# Designing a small helical binder for a Halobacterium repressor homolog

The target is a homolog of the phage PhiH1 repressor from Halobacterium hubeiense, possibly a single domain of it. The site spans two helical patches, an acidic loop between them and a lysine on a strand.

Target sequence: MAERVPWLRPVDYDILEWLSRHDDVEEGFRVTPSTISANLDYHSRYISERTKKLAKAGFLYRLDGPKYRLTDLGRKLLDSNLSEDDVPPEPSPDSE

Starting binder, 88 residues: MSKKAKLLALKGILKFIKKAKNDEKFKEKVSFSEIDDLLRKARSLSKKLGGKKSKKVRKILRKLYSNAGDLFDSVAAMLKRRRRRRRR

Co-folded model of the target and the binder:
Amino acid sequence: MAERVPWLRPVDYDILEWLSRHDDVEEGFRVTPSTISANLDYHSRYISERTKKLAKAGFLYRLDGPKYRLTDLGRKLLDSNLSEDDVPPEPSPDSE
Amino acid sequence: MSKKAKLLALKGILKFIKKAKNDEKFKEKVSFSEIDDLLRKARSLSKKLGGKKSKKVRKILRKLYSNAGDLFDSVAAMLKRRRRRRRR
């Protein structure tokens, strides 16, 4: 039974789904937040903040650039395959 | 089309993406949807070549998708520069 992640917003699913369109081979497709913003028609600052949060939660890898790519956890979420032990807590804002 | 011809076509798509990401004038004409179309063609060719079962095909696809991400980023950066220029 797939678990919910209550702190996710609609934009988070849009980010993950867009990245999944070209996720046919491991470690290949990765892009900047600006690219995601331009393809999803969301404000770039909002995408930047949401991609950081998704990466802290383990749904994305944050690579140099920064660039982002799906993790296995991100794929599990999109496939409705999260188990109870998979559900990450909402990441804290980086106040430190 | 022979297996060799399909492999050359797949490598040709990779070469095209690599050249496009590095040519500023060419990028002015490249849309995100055109990049998507190229990736769809590459996926189709890879299936006919054995797909994930072939280590050679996987290696080419990994390079192809990585360079495609770079091309997406280059086009997005170009579009952002155009918006900034209109500030005057």
């Amino acid at each position: 039974m797939a678990e919910r992640v209550p702190w996710l917003r609609p934009v988070d699913y849009d980010i993950l789904e867009w990245l999944s369109r070209h996720d046919d081979v491991e470690e290949g497709f990765r892009v900047t937040p600006s690219t995601i913003s331009a393809n999803l028609d969301y404000h770039s600052r909002y995408i930047s903040e949401r991609t950081k949060k998704l990466a802290k939660a383990g749904f994305l890898y944050r690579l140099d650039g920064p660039k982002y790519r799906l993790t296995d956890l991100g794929r599990k979420l999109l496939d409705s395959n999260l188990s109870e032990d998979d559900v990450p807590p909402e990441p804290s804002p980086d106040s430190e | 089309m022979s297996k060799k011809a399909k492999l050359l076509a797949l490598k040709g798509i990779l070469k095209f993406i690599k050249k496009a990401k590095n040519d500023e004038k060419f990028k002015e004409k490249v849309s995100f949807s055109e990049i998507d179309d190229l990736l769809r063609k590459a996926r189709s060719l890879s299936k006919k070549l054995g797909g994930k079962k072939s280590k050679k095909v996987r290696k080419i696809l990994r390079k192809l998708y990585s360079n495609a991400g770079d091309l997406f980023d280059s086009v997005a950066a170009m579009l952002k520069r155009r918006r900034r220029r209109r500030r005057r």

The binder faces this site with its helices 3 and 4. All structures and outcomes here are computed, and none comes from an experiment. Each step is compared with the best design so far, and its changes carry forward only if they improve on it.

## The acidic loop and the strand lysine

Step 1 changes the binder's tyrosine 65 to valine and aspartate 70 to alanine. Tyr65 lies against the target's His22, Asp24, Val25, Gly28 and Phe29, hydrogen bonding to Asp24, while Asp70 pairs with the target's Lys67. The changes are predicted to be very harmful. Val65 reaches only Gly28 and Phe29, and Ala70 makes no steady contact, so lost packing and the lost salt bridge probably both count.

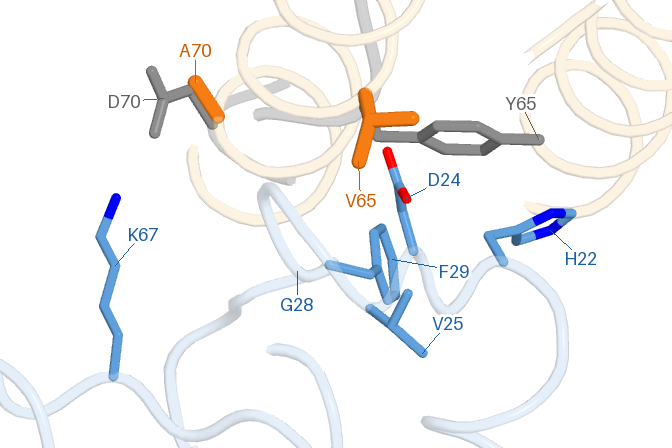
Tyrosine 65 to valine and aspartate 70 to alanine near the target's His22, Phe29 and Lys67, with old side chains gray, new ones orange and target residues blue. Each close-up shows one of several predicted models, with close polar atoms joined by dashes; the description keeps to bonds found in a majority of the models.

Step 2 takes arginine 43 to threonine, aspartate 70 to proline and phenylalanine 72 to leucine. On the target, Arg43 engages Asp24 and the Arg21 backbone, Asp70 holds Lys67, and Phe72 rests on Trp18, Phe29 and Thr35. This is predicted to do great harm. No reliable complex emerges, and proline may disrupt helix 4 on top of the lost contacts.

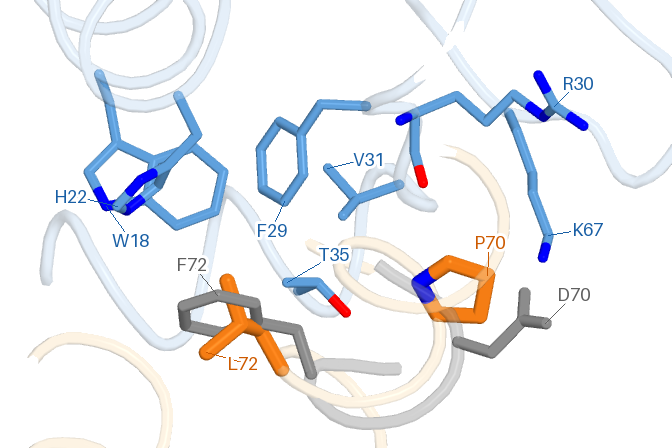
Phenylalanine 72 to leucine and aspartate 70 to proline, overlaid on the earlier pose by the target's Trp18, Phe29 and Lys67.

In step 3, tyrosine 65 to lysine and aspartate 70 to tyrosine replace the ring on the target's loop and the partner of its Lys67. The pair is predicted to be severely harmful, leaving the binder's placement uncertain. A positive charge near the acidic loop apparently cannot make up for what is removed.

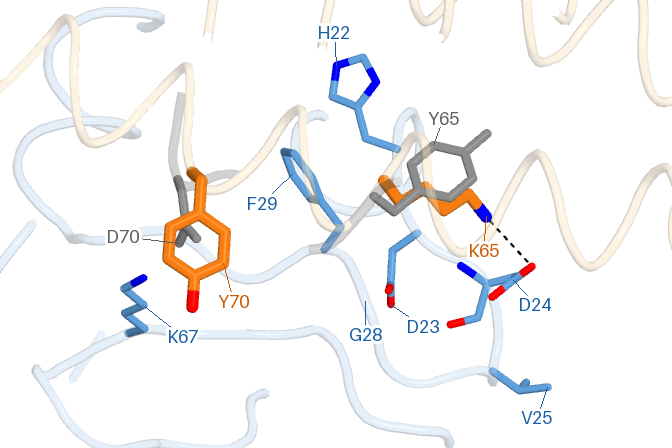
Tyrosine 65 to lysine and aspartate 70 to tyrosine near the target's Asp24, Phe29 and Lys67.

Step 4 alters helix 3: aspartate 36 to serine, arginine 43 to asparagine and serine 46 to lysine. Asp36 hydrogen bonds to the target's His22, Arg43 pairs with its Asp24, and Ser46 has no steady partner. The set is predicted to be helpful and becomes the best design so far. Ser36 keeps the hydrogen bond, Asn43 only grazes the surface, and Lys46 forms salt bridges with the target's Asp24, Glu26 and Glu27. A positive charge may be better placed at 46, though the changes are not tested separately.

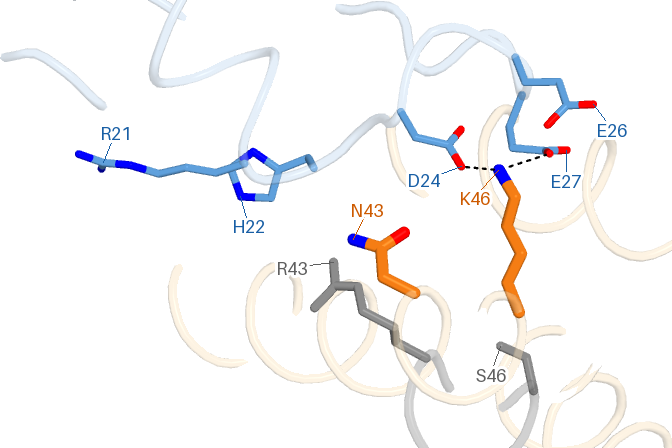
Arginine 43 to asparagine and serine 46 to lysine beside the target's Asp24, Glu26 and Glu27.

## The aromatic patch and its borders

Step 5 combines leucine 39 to glutamine, asparagine 43 to tyrosine and phenylalanine 72 to leucine. Leu39 and Phe72 both now touch the target's His22 and Phe29, Phe72 also meets Trp18 and Thr35, and Asn43 skims Arg21 and His22. The prediction is that this is very harmful. Gln39 bonds to the His22 backbone, but Leu72 retains only Phe29, suggesting an underfilled patch. Tyr43 settles on Asp24, and the binder's Lys46 loses its bridges to Asp24 and Glu27.

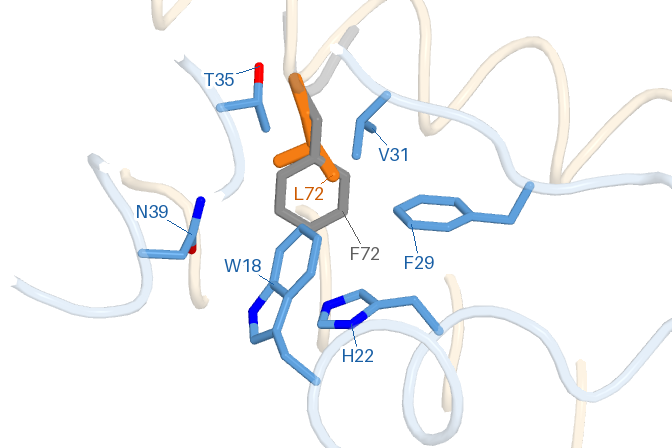
Phenylalanine 72 to leucine by the target's Trp18, His22 and Phe29.

Step 6 changes leucine 39 to tyrosine, phenylalanine 72 to tryptophan and alanine 76 to methionine. Leu39 and Phe72 cover the target's aromatic patch, and Ala76 touches its Thr35. These are predicted to be highly harmful. The model finds no dependable pose, perhaps because the added bulk does not fit.

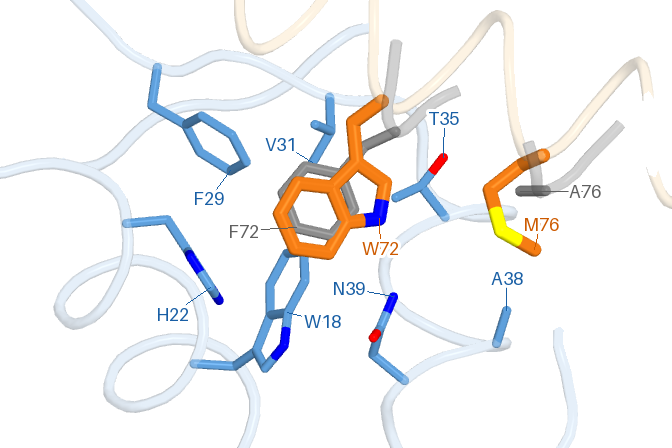
Phenylalanine 72 to tryptophan and alanine 76 to methionine near the target's Trp18, Phe29 and Thr35.

For step 7, the changes are lysine 46 to valine, alanine 68 to tyrosine and phenylalanine 72 to valine. Lys46 holds the target's acidic loop, Ala68 brushes its Phe29, and Phe72 fills the patch. Great harm is predicted, with no trustworthy docking. A ring at 68 seemingly cannot replace both the salt bridges and the ring at 72.

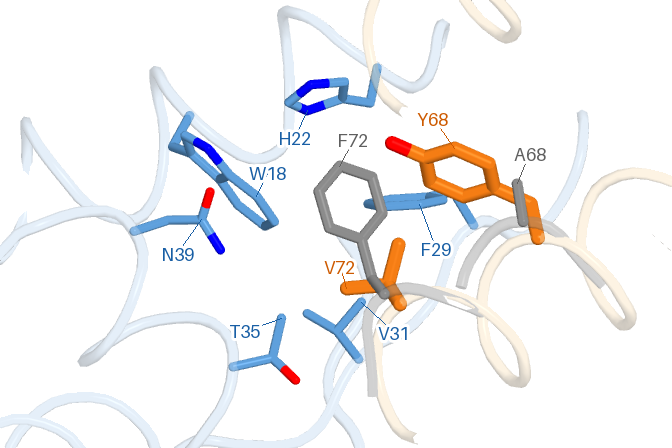
Phenylalanine 72 to valine and alanine 68 to tyrosine, overlaid on the earlier pose near the target's Trp18 and Phe29.

Step 8 brings phenylalanine 32 to methionine, serine 36 to lysine and leucine 61 to isoleucine. The old residues touch the target's Ala38 and Asn39, His22, and Glu27, respectively. The trio is predicted to be very harmful. Lys36 gains a hydrogen bond to Asn39, but Met32 and Ile61 hardly reach the target, so the edges of the interface probably loosen.

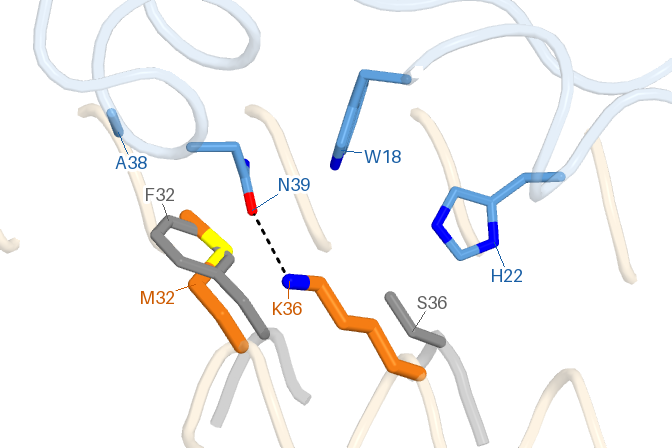
Serine 36 to lysine and phenylalanine 32 to methionine near the target's His22, Ala38 and Asn39.

## Where helix 4 crosses the target

Step 9 pairs phenylalanine 72 to histidine with aspartate 73 to glutamine. Next to Phe72 on the patch, Asp73 touches the target's Val31, hydrogen bonds to Thr32 and Thr35, and bridges to Lys67. This is predicted to be severely harmful, and no convincing pose remains. A more polar ring and a longer, uncharged neighbor probably weaken adjacent anchors.

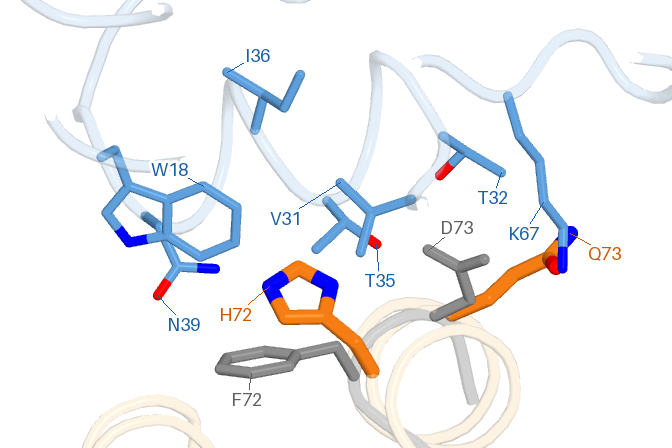
Phenylalanine 72 to histidine and aspartate 73 to glutamine, overlaid on the earlier pose by the target's Trp18, Thr32 and Lys67.

Step 10 takes phenylalanine 32 to methionine, asparagine 43 to histidine and tyrosine 65 to asparagine. On the target, Phe32 meets Ala38 and Asn39, Asn43 grazes Arg21 and His22, and Tyr65 currently lies on Glu27 and Phe29. The combination is predicted to be very harmful. Met32 makes scant contact, Asn65 touches Gly28 and Phe29, and His43 sits on Asp24. The binder's Lys46 loses its bridges to Glu26 and Glu27, which may contribute.

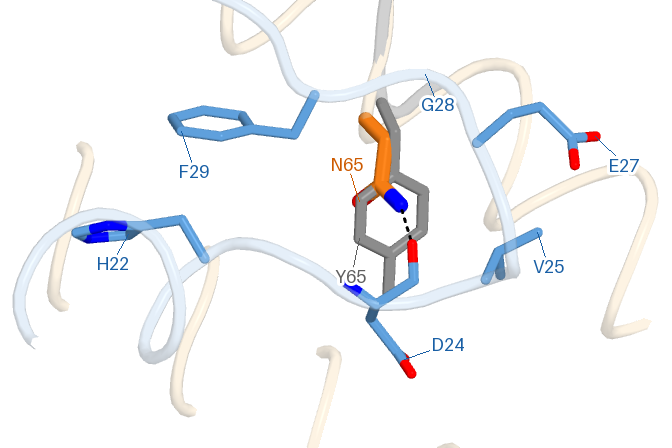
Tyrosine 65 to asparagine near the target's Glu27, Gly28 and Phe29.

In step 11 come leucine 39 to phenylalanine, tyrosine 65 to arginine and glycine 69 to valine. Leu39 and Tyr65 both pack against the target's Phe29, while Gly69 lightly touches Phe29, Arg30 and Val31. They are predicted to be highly harmful, with the binding mode unresolved. Glycine may allow a close approach that valine blocks.

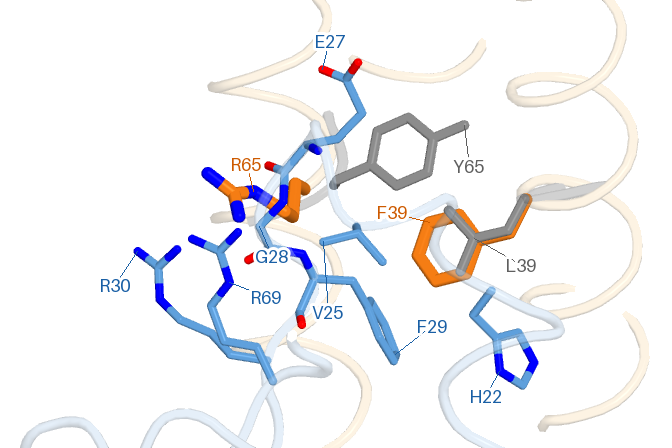
Tyrosine 65 to arginine and leucine 39 to phenylalanine, overlaid on the earlier pose near the target's His22 and Phe29.

Step 12 changes phenylalanine 32 to tyrosine, leucine 61 to histidine and aspartate 73 to asparagine. Phe32 rests on the target's Ala38 and Asn39, Leu61 on its Glu27, and Asp73 links its threonines and Lys67. The predicted effect is very harmful, and the binder has no clear placement. Asparagine keeps aspartate's shape without its charge, a plausible but unisolated cause.

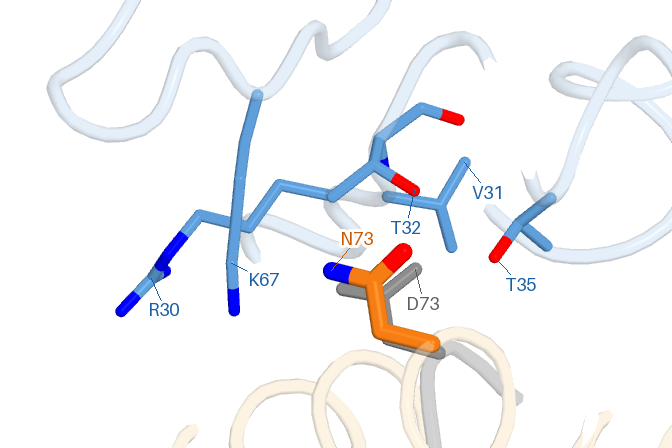
Aspartate 73 to asparagine, overlaid on the earlier pose by the target's Thr32, Thr35 and Lys67.

Step 13 makes the changes serine 66 to glutamate, phenylalanine 72 to valine and aspartate 73 to glutamine. Ser66 hydrogen bonds to the target's Arg30, while Phe72 and Asp73 hold the patch and the threonines. Severe harm is predicted, without a reliable complex. Any attraction between Glu66 and Arg30 seems unable to offset the losses at 72 and 73.

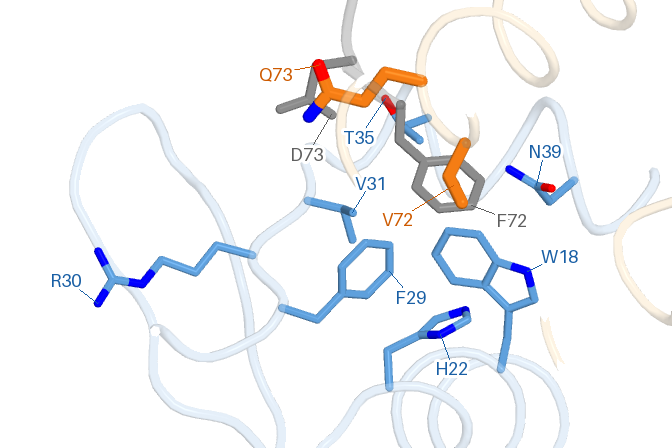
Phenylalanine 72 to valine and aspartate 73 to glutamine near the target's Trp18, Phe29 and Thr35.

Step 14 tries alanine 68 to phenylalanine and glycine 69 to asparagine, where both old residues just brush the target around Phe29. This is predicted to be very harmful. No credible pose is found, so light contact here may reflect tight clearance more than spare room.

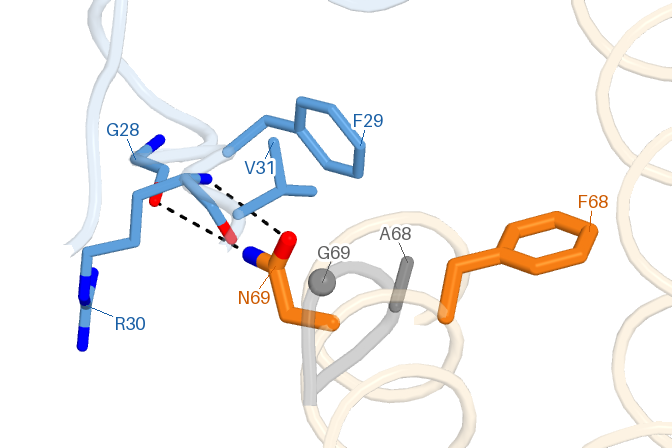
Glycine 69 to asparagine and alanine 68 to phenylalanine by the target's Phe29, Arg30 and Val31.

Step 15 changes tyrosine 65 to phenylalanine and serine 66 to isoleucine. Tyr65 lies on the target's Glu27 and Phe29, and Ser66 bonds to its Arg30. The pair is predicted to be helpful, giving a new best design so far. Phe65 adds contact with the target's His22 and Asp23, while Ile66 packs against Arg30. Broader packing probably outweighs the lost hydrogen bond, though neither change can be credited alone.

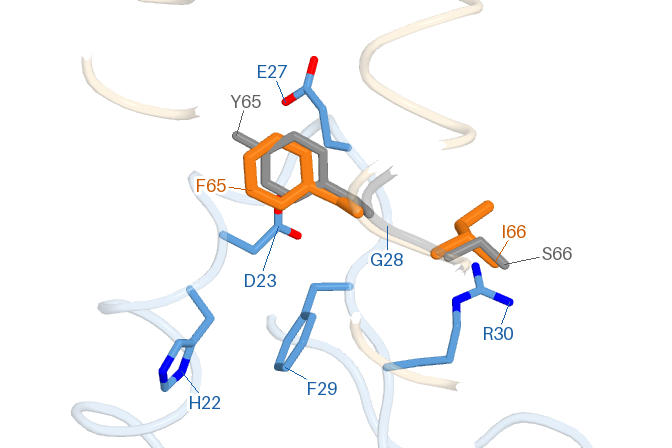
Tyrosine 65 to phenylalanine and serine 66 to isoleucine against the target's His22, Phe29 and Arg30.

## The threonines and the rim

Step 16 takes alanine 76 to valine and arginine 86 to alanine. Ala76 touches the target's Thr35, and Arg86, in the binder's tail, has no steady contact. These changes are predicted to be harmless but bring no real gain, so they are not kept. Val76 also reaches the target's Ser34 and Ala86 stays clear, suggesting that this edge tolerates a little more bulk.

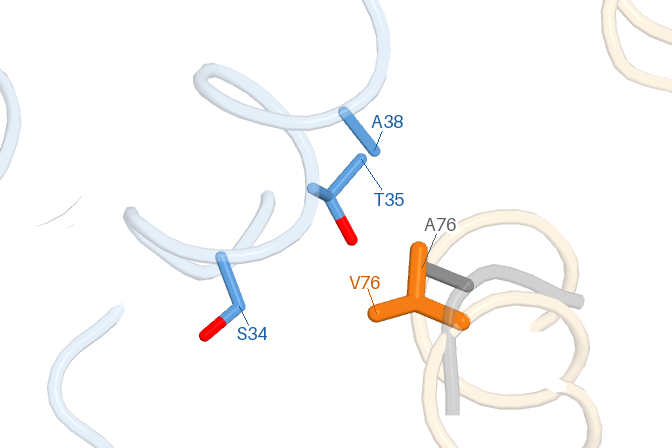
Alanine 76 to valine beside the target's Ser34 and Thr35.

Step 17 joins phenylalanine 72 to threonine with aspartate 73 to glutamine, replacing the ring on the target's patch and the carboxylate at its Thr32, Thr35 and Lys67. The outcome is predicted to be highly harmful. The pose is again uncertain, probably because both anchors go at once.

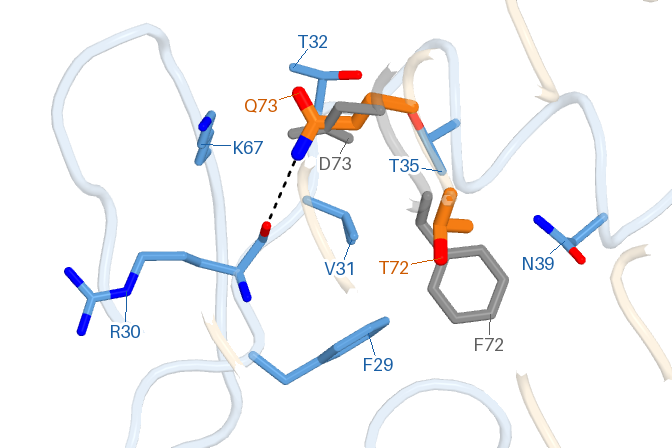
Aspartate 73 to glutamine and phenylalanine 72 to threonine near the target's Phe29, Thr32 and Lys67.

Step 18 changes leucine 61 to glutamate, alanine 68 to valine and aspartate 70 to glutamine, whose old side chains meet the target's Glu27, Phe29 and Lys67, respectively. This is predicted to be very harmful. Val68 still packs on Phe29, but Glu61 puts a negative charge beside Glu27 and Gln70 hardly touches Lys67. Poorer charge matching is the likely reason.

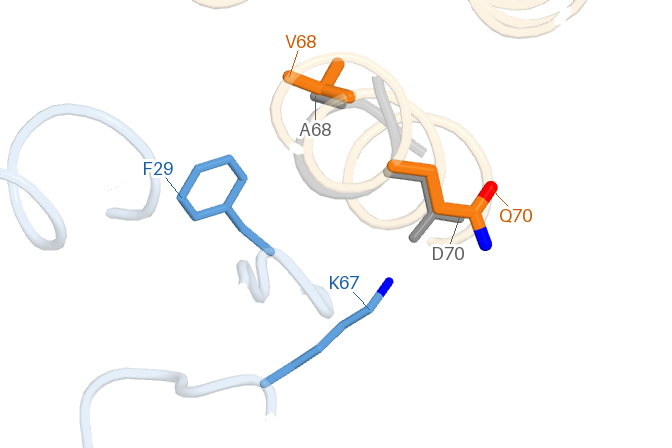
Aspartate 70 to glutamine and alanine 68 to valine near the target's Lys67 and Phe29.

Step 19 combines asparagine 43 to leucine, lysine 46 to arginine and alanine 68 to leucine. On the target, Asn43 skims Arg21 through Asp23, Lys46 bridges Asp24 and Glu27, and Ala68 touches Phe29. Great harm is predicted. Leu68 keeps its contact, but Leu43 lies on Asp24 and Arg46 pairs only with Asp24. As with tyrosine and histidine, a larger residue at 43 may hinder position 46.

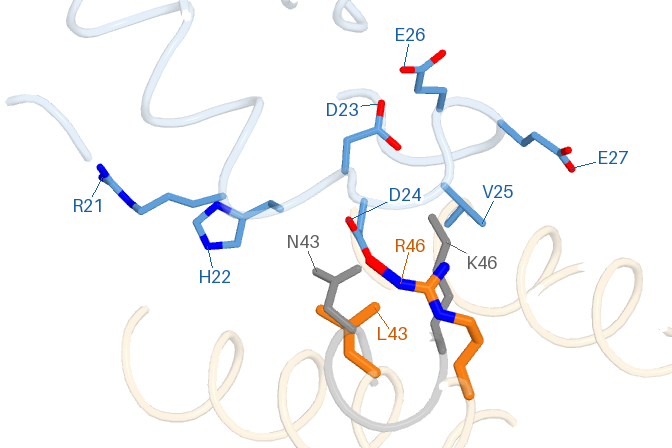
Lysine 46 to arginine and asparagine 43 to leucine near the target's Asp24 and Glu27.

## What the target wants

The best design overall carries the changes from steps 4 and 15. It is predicted to be far better than the start, with a confidently modelled interface.

Final sequence: MSKKAKLLALKGILKFIKKAKNDEKFKEKVSFSEISDLLRKANSLKKKLGGKKSKKVRKILRKLFINAGDLFDSVAAMLKRRRRRRRR

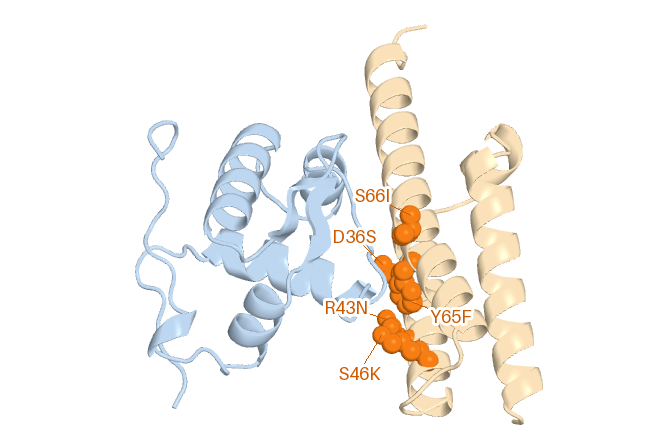
The final complex, with the target pale blue, the binder pale orange and side chains that differ from the start as orange spheres.

The predictions favor a hydrophobic center, with the binder's Leu39, Phe65 and Phe72 gathered around the target's His22 and Phe29, and Phe72 also reaching Trp18. Matched charges flank it: the binder's Lys46 faces the acidic loop, its Asp70 and Asp73 face Lys67, and Asp73 also bonds to Thr32 and Thr35. At the edges, they favor binder residues Phe32, Leu61 and Ile66 for packing and Ser36 for a hydrogen bond to His22, with alanine or valine at 76.

Because the changes come in groups, these individual preferences are inferences. The predictions argue against replacing Phe72, removing the charge at 70 or 73, losing the ring at 65, placing an acid beside the target's Glu27, or putting anything bulkier than Asn43, Ala68 and Gly69 at those binder positions.